Side-chain substitutions in a nanobody against a YlbF family regulator

The target was a YlbF family regulator from Eubacteriales, with this sequence: MRKMDKIRQCTENLKRAVQECEAYKGFQKARKELEAYPELREKVMAFRKRNYEIQNLKEEADVYAEMARLEEEYHEIRKNQIISDYLQNELALCCIMQRINLSLVEILDLDIGDFQDIIKW

The starting nanobody, numbered sequentially along its chain, was: EVQLVESGGGLVQPGRSLTLSCAASGMTLRMFIYGWYRQAPGKQRELVAAILLDDAYYADSVKGRFTISRDNAKNSIYLQMNSLRPEDTALYYCARQLPGLNPLRRAVWGQGTQVTVSS

Modelled complex:
């Protein structure tokens, strides 16, 4: 337990740094506003569920038609400014989280997967 | 099965423009996050821009100069790079990532296209 204190401490520092950035603050503000309107929150959640389902059922169906319908739904729900603000801020935060993930993955040297043909000996 | 192929790189003078293309094969674009990343020699790969449908995100270093876009009919993602600077010199990669706040999923990467900005 004690031997993990350095990693734990650095992890807490990273969490605080993320919580202090503009992307996080913007997302939390947009999320709070969305939560005040359950009917809007349900529209966002239904859209996400449908998006997840289509992404996992791809290749076998007429995915182009399903994606066009999903894009139309996206454009309709984001006409509401609260939903639009939420989705835009979520993308920004996703990008921040991806930057952190890339930094961590660098330690494992996984980024050079195309160059990691395993030579067995 | 899914492949991303970048093109449009080259050698250009400072202040000029380039358009990078990322063609997706084996799939339609769908509701994934598509991003442009770049890696200069000896540096970490960094995000340049990302797009989810009509919503875009840009790194501070390229805001106002670069524009990301997508074209579903051509299964392609574009990066318009204006007012290029020597520090924009890098190997540029296209990537696809699942949307949402779970960052642990691996992205699908292209092989990259070289952009060199030099006098």
């Amino acid at each position: 337990m004690r031997k993990m204190d350095k990693i734990r401490q650095c992890t807490e520092n990273l969490k605080r740094a993320v919580q202090e950035c503009e992307a996080y603050k913007g997302f939390q503000k947009a999320r709070k506003e969305l939560e005040a309107y359950p009917e809007l929150r349900e529209k966002v959640m239904a859209f996400r569920k449908r998006n997840y389902e289509i992404q996992n059922l791809k290749e076998e169906a007429d995915v182009y038609a399903e994606m066009a319908r999903l894009e139309e739904e996206y454009h309709e729900i984001r006409k509401n400014q609260i939903i639009s603000d939420y989705l835009q801020n979520e993308l920004a935060l996703c990008c921040i989280m991806q930057r952190i993930n890339l930094s961590l993955v660098e330690i494992l040297d996984l980024d050079i997967g195309d160059f990691q043909d395993i030579i067995k000996w | 099965e899914v492949q991303l192929v970048e093109s449009g790189g080259g050698l250009v003078q400072p202040g000029r423009s380039l358009t990078l293309s990322c063609a997706a094969s084996g799939m339609t674009l769908r509701m994934f996050i598509y991003g442009w990343y770049r890696q200069a020699p000896g540096k970490q790969r960094e995000l340049v821009a990302a797009i989810l449908l009509d919503d875009a995100y840009y790194a501070d270093s390229v805001k106002g100069r670069f524009t990301i876009s997508r074209d579903n009919a051509k299964n392609s993602i574009y990066l318009q790079m204006n007012s290029l600077r020597p520090e924009d010199t890098a190997l540029y990669y296209c990537a696809r990532q699942l949307p949402g706040l779970n960052p642990l999923r691996r992205a699908v990467w292209g092989q990259g296209t070289q952009v060199t900005v030099s006098s």

All structures and binding effects here were computed, and would need confirming by experiment.

Trial 1. After p.Pro103Leu in CDR3, the binder was predicted to hold the target about as tightly as the reference, meaning the best design so far, here the starting one. Leucine, like proline, lay against target Met97 and kept a backbone hydrogen bond to target Asn101. Two CDR1 contacts with target Gln55 disappeared at no evident cost. Proline stayed.

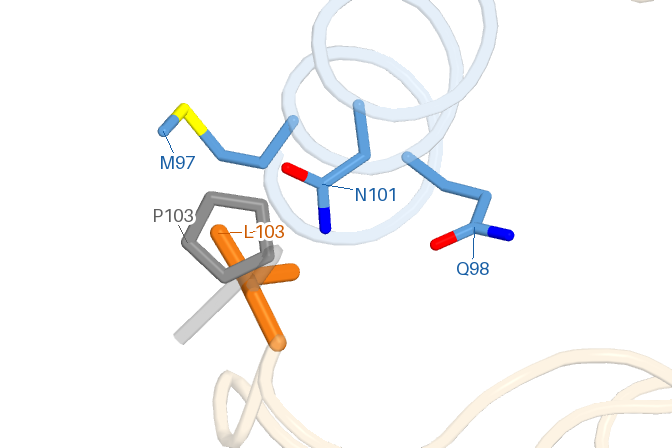
The p.Pro103Leu site, with the old side chain gray, the new one orange, and target Met97, Gln98 and Asn101 blue. In every panel, a dashed line is a polar contact in that particular model; the text counts only contacts that most of the models share.

Trial 2. Carrying p.Leu53Gly in CDR2, the binder formed a stronger predicted interaction than the reference. Leucine had rested on target Glu71 and Tyr74, whereas glycine only grazed Tyr74. However, binder Leu52 gained a backbone hydrogen bond to that tyrosine, and binder Thr28 reached target Met67. Perhaps removing the side chain let the loop settle more comfortably. This variant became the reference.

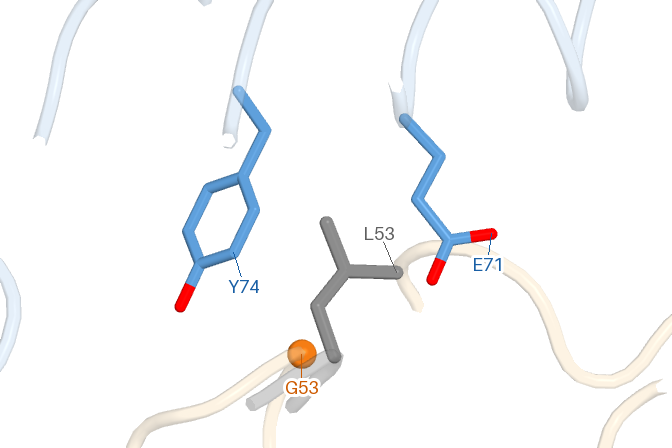
The p.Leu53Gly site with target Glu71 and Tyr74.

Trial 3. The p.Arg105Ala variant was expected to bind just as tightly as the reference. This CDR3 arginine had only brushed target Tyr52 and Gln98, and alanine still brushed the latter. The long, charged side chain apparently contributed little, and the substitution was not kept.

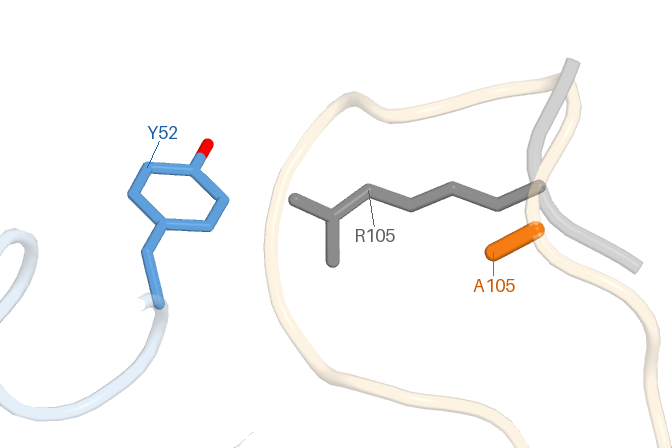
The p.Arg105Ala site with target Tyr52.

Trial 4. After p.Val108Tyr in CDR3, the modelled grip on the target was about that of the reference. Valine had no lasting target contact, and even the larger tyrosine scarcely reached target Gln116. Elsewhere, binder Ile33 slipped off target Cys94. Position 108 seemed too peripheral for a ring to help, and valine remained.

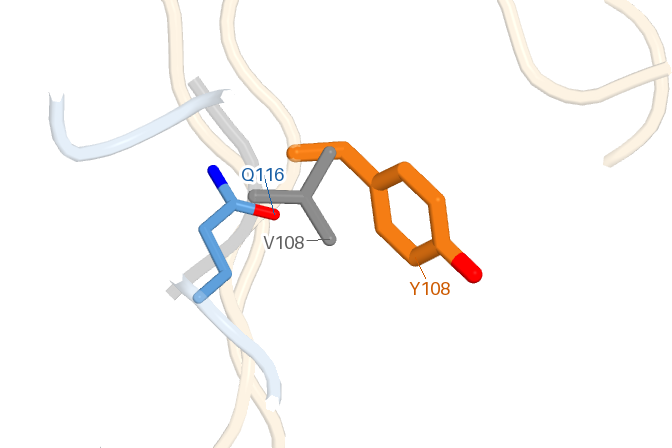
The p.Val108Tyr site with target Gln116.

Trial 5. With p.Met31Arg in CDR1 and p.Gly100Phe in CDR3, the computed interaction was weaker than that of the reference. Methionine had lain against target Leu70, Glu71 and Tyr74; arginine instead hydrogen-bonded to the backbone of target Ile54 and Gln55. Phenylalanine met target Arg48, Asn51 and Glu90, where glycine had hardly touched the target, but three other CDR1 contacts vanished. Leaving a largely nonpolar patch may have been costly, though the two substitutions were not separated. Neither was kept.

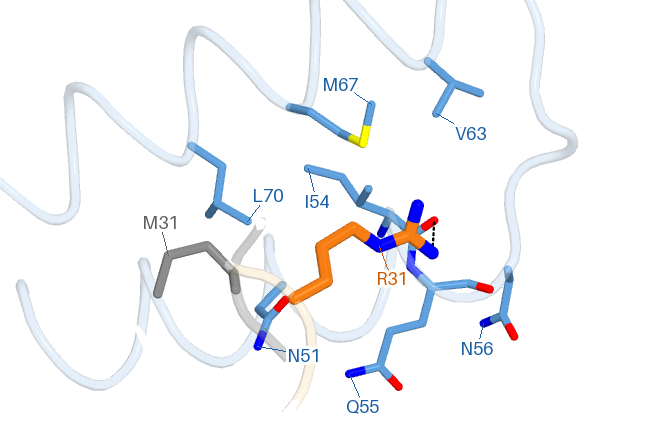
The p.Met31Arg site, with target residues including Ile54, Gln55, Met67 and Leu70.

Trial 6. One would have expected the p.Asp55Gly variant to bind about as tightly as the reference. This CDR2 aspartate had made hydrogen bonds to target Tyr74, a salt bridge with target Arg78 and contact with target Gln88. Glycine gave up nearly all of that. Such polar contacts may have done little more than repay the cost of displacing water. Aspartate stayed.

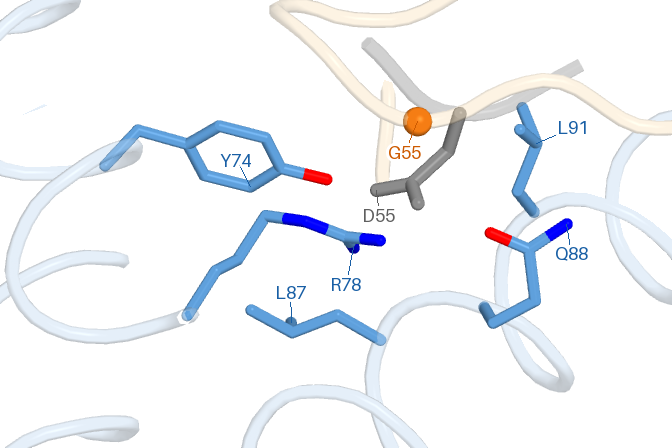
The p.Asp55Gly site, with target residues including Tyr74, Arg78 and Gln88.

Trial 7. After p.Asp55Gly and p.Tyr57Phe together in CDR2, the binder was predicted to hold on about as firmly as the reference. Glycine again surrendered the aspartate's polar contacts. Phenylalanine stayed on target Leu91 and Ala92 but lost tyrosine's contact with target Cys95, while several CDR1 contacts shifted. The hydroxyl at position 57 thus looked dispensable. Neither substitution went forward.

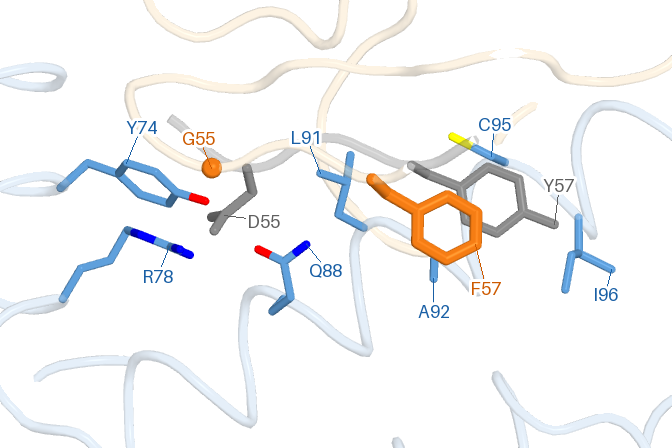
The p.Asp55Gly and p.Tyr57Phe sites, with target residues including Arg78, Leu91, Ala92 and Cys95.

Trial 8. Carrying p.Met31Phe in CDR1, the binder made a stronger modelled interaction than the reference. Phenylalanine kept methionine's contacts with target Leu70, Glu71 and Tyr74 and added target Phe47 and Met67, while its backbone hydrogen bond moved from target Gln55 to Asn51. Around it, binder Met27 gained target Glu60 and Val63, and binder Leu29 gained target Ile54, as binder Thr28 and Arg30 lost contacts. A flat, rigid ring probably filled this hydrophobic patch better than a flexible chain. This became the reference.

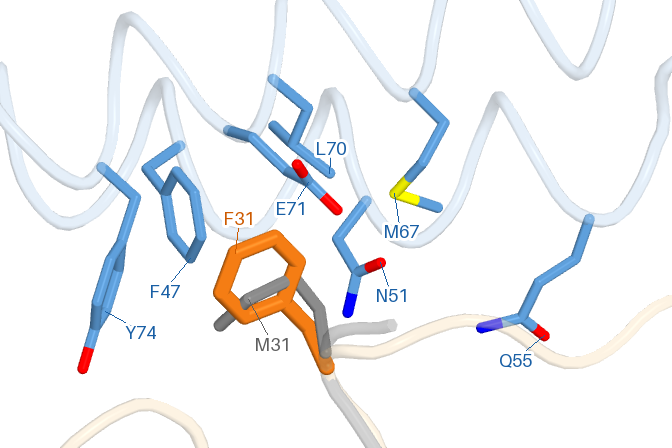
The p.Met31Phe site, with target residues including Phe47, Met67, Leu70 and Tyr74.

Trial 9. The p.Phe31Leu variant was expected to bind more weakly than the reference. Leucine retained target Phe47, Leu70 and Glu71 but no longer reached target Met67 or Tyr74, and the contacts just gained by binder Met27 and Leu29 were lost. A new salt bridge from binder Asp54 to target Arg78 evidently did not compensate. Hydrophobicity alone seemed insufficient here, and phenylalanine remained.

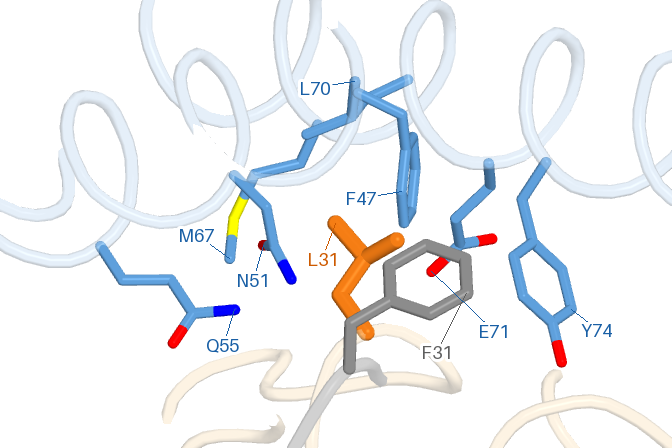
The p.Phe31Leu site, with target residues including Phe47, Met67, Leu70 and Tyr74.

Trial 10. After p.Phe31Tyr, the binder's computed hold on the target was about as tight as that of the reference. Tyrosine touched the same five target residues, kept the backbone hydrogen bond to target Asn51, and added a hydrogen bond to target Glu71. The shared six-membered ring presumably did the work, with the hydroxyl merely tolerated. The reference was unchanged.

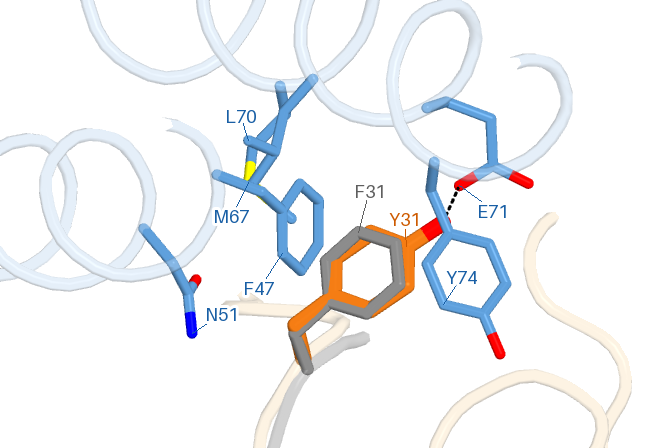
The p.Phe31Tyr site, with target residues including Phe47, Asn51, Glu71 and Tyr74.

Trial 11. With p.Pro103Trp in CDR3, the predicted interaction matched that of the reference. Tryptophan preserved proline's contact with target Met97 and extended to target Asn101, while binder Gln97 stopped packing against target Gln98. Taken with the earlier leucine, this suggested a position that accepted bulk without rewarding it. Proline was retained.

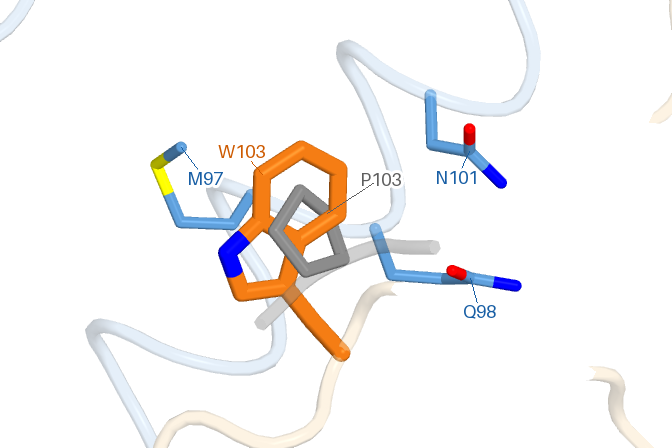
The p.Pro103Trp site with target Met97, Gln98 and Asn101.

Trial 12. One would have expected the p.Gln97Tyr variant to bind just as tightly as the reference. At this CDR3 position, tyrosine still leaned on target Gln98 but lacked glutamine's hydrogen bond to it. Binder Pro99 gained a backbone hydrogen bond to target Tyr52, while contacts with target Glu60 and Glu90 were lost. These changes may have cancelled out, and glutamine stayed.

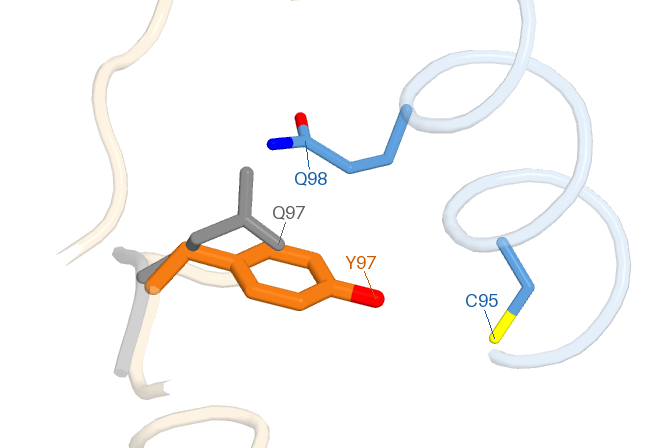
The p.Gln97Tyr site with target Cys95 and Gln98.

Trial 13. After p.Phe31Trp, the binder was predicted to hold the target more loosely than the reference did. Tryptophan kept most of phenylalanine's partners, trading contact with target Met67 for packing against target Asn51. So small a change did not readily explain the result, although the double ring may have fitted the space awkwardly. Phenylalanine stayed.

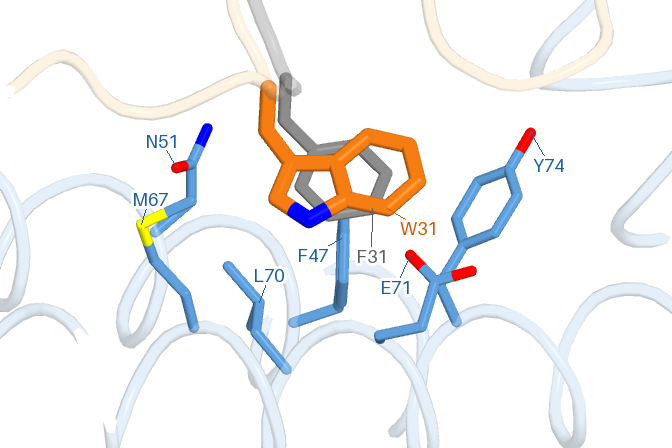
The p.Phe31Trp site, with target residues including Phe47, Asn51, Met67 and Tyr74.

Trial 14. Carrying p.Arg30Asp in CDR1, the binder formed a far weaker modelled interaction than the reference. Arginine had lain along target Glu71 and Tyr74. Aspartate hydrogen-bonded to target His75, but it also put a negative charge beside that of target Glu71. Binder Met27 and Leu29 lost their contacts with target Glu60, Val63 and Ile54. Repulsion plausibly disturbed the seating of the whole loop. Arginine was retained.

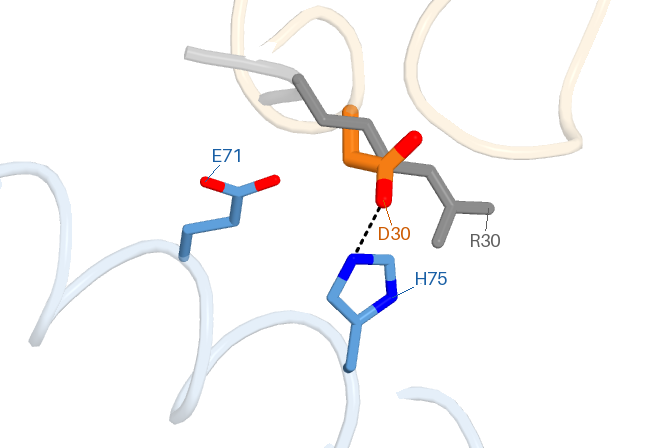
The p.Arg30Asp site with target Glu71 and His75, the old binder superimposed on the new pose.

Trial 15. The variant with p.Met27Phe and p.Phe31Ile, both in CDR1, was expected to bind more weakly than the reference. Binder residue 27 moved from target Glu60 and Val63 to target Tyr64 and Met67. Isoleucine lost the ring's contacts with target Met67 and Tyr74 and the backbone hydrogen bond to target Asn51. This resembled the leucine result, but either substitution could have contributed. Both were dropped.

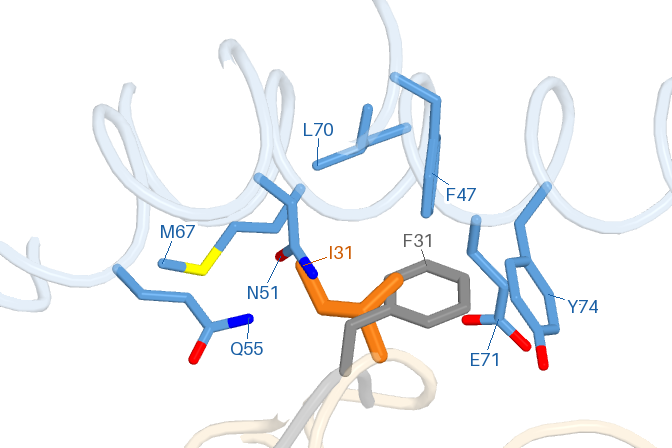
The p.Phe31Ile site, with target residues including Phe47, Asn51, Met67 and Tyr74.

Trial 16. After p.Phe32Tyr in CDR1, the modelled hold was about as tight as that of the reference. Phenylalanine had rested against target Gln55, and tyrosine hydrogen-bonded to it instead, while binder Leu29 left target Ile54. A glutamine can partner either a ring or a hydroxyl, and neither appeared preferred. The substitution was not kept.

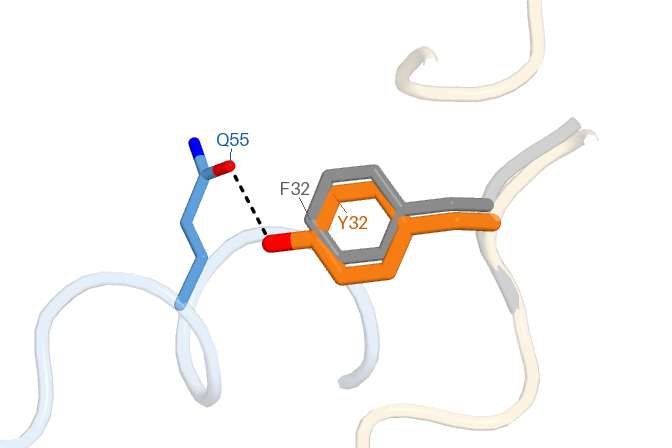
The p.Phe32Tyr site with target Gln55.

Trial 17. With p.Ile33Val in CDR1, the computed interaction matched that of the reference. Isoleucine had spanned target Leu91 and Cys94; valine, one carbon smaller, reached only the leucine. Among other shifts, binder framework residue Tyr37 gained a hydrogen bond to target Gln98. A smaller branched side chain seemed adequate on this nonpolar surface, but isoleucine remained.

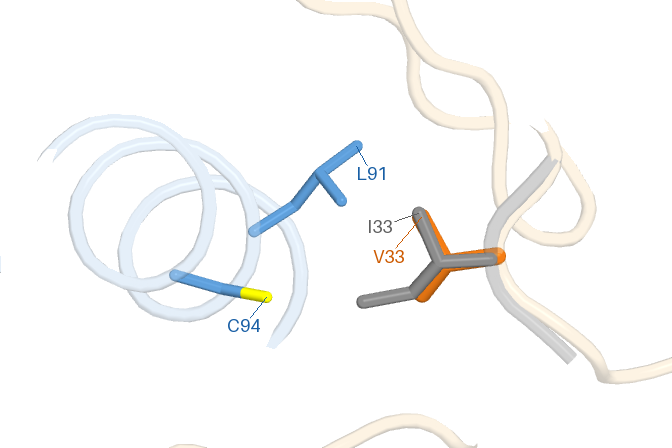
The p.Ile33Val site with target Leu91 and Cys94.

Trial 18. The variant with p.Ala56Thr in CDR2 and p.Arg106Met in CDR3 was expected to bind more tightly than the reference. Threonine, like alanine, only skimmed target Leu91. Arginine had made glancing contact with target Ile119 and Trp121, whereas methionine settled against the tryptophan. Methionine pairs well with aromatic rings, which offered one possible explanation, but neither substitution was tried alone. Both entered the reference.

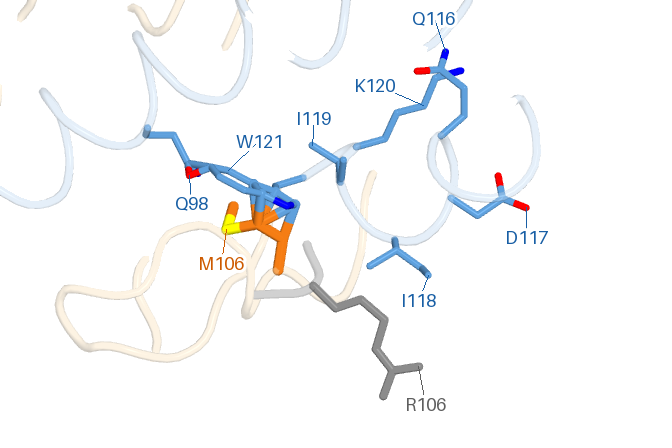
The p.Arg106Met site, with target residues including Ile119 and Trp121.

Trial 19. After p.Gln97Glu and p.Met106Lys in CDR3, the binder was predicted to hold on about as tightly as the reference. Glutamate stayed against target Gln98 without glutamine's hydrogen bond, and lysine left target Trp121 with no stable partner in exchange. Unless the two substitutions offset each other, the methionine contact was not essential. Neither was carried forward.

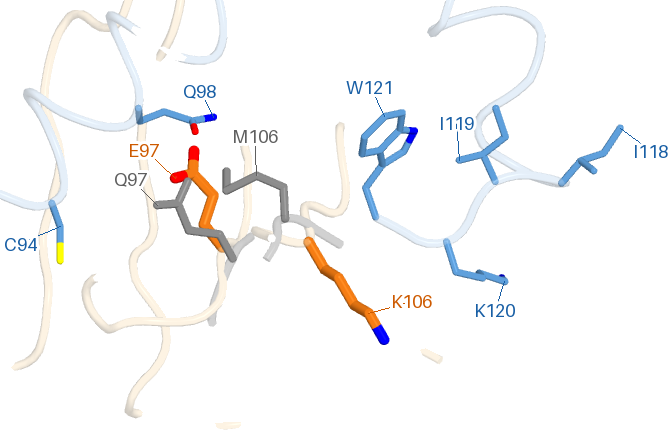
The p.Gln97Glu and p.Met106Lys sites, with target residues including Cys94, Gln98 and Trp121.

The best design overall was that of trial 18, carrying p.Met31Phe, p.Leu53Gly, p.Ala56Thr and p.Arg106Met. It was predicted to bind far better than the starting nanobody, with moderate confidence in the modelled interface.

Its sequence was: EVQLVESGGGLVQPGRSLTLSCAASGMTLRFFIYGWYRQAPGKQRELVAAILGDDTYYADSVKGRFTISRDNAKNSIYLQMNSLRPEDTALYYCARQLPGLNPLRMAVWGQGTQVTVSS

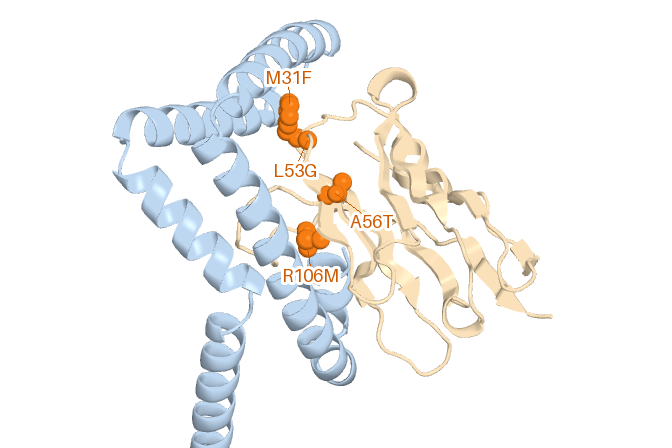
The whole final complex, with the target pale blue, the binder pale orange, and side chains differing from the start as orange spheres.

So what did this target want from a binder? The predictions most clearly favored a six-membered aromatic ring, phenylalanine or tyrosine, at binder position 31, against target Phe47, Leu70, Glu71 and Tyr74. Next door they favored keeping binder Arg30, which formed a salt bridge with target Glu71 in the final model. They also preferred glycine to leucine at binder position 53, and favored binder Thr56 and Met106 as a pair.

Much of the remaining modelled interface was nonpolar. Binder Ile33, Leu47, Leu52 and Tyr57 covered the target helix around Leu91 and Cys95, and binder Leu101 lay against target Phe27, Leu93 and Cys94. Of these binder positions, only 33 and 57 were varied, and both tolerated conservative changes.

The predictions argued most strongly against a negative charge at binder position 30. They also disfavored leucine or tryptophan at 31 and, less certainly because they came with other substitutions, arginine or isoleucine there. Extra bulk at binder positions 97, 103 and 108, or an added hydroxyl at 31 or 32, brought no predicted gain.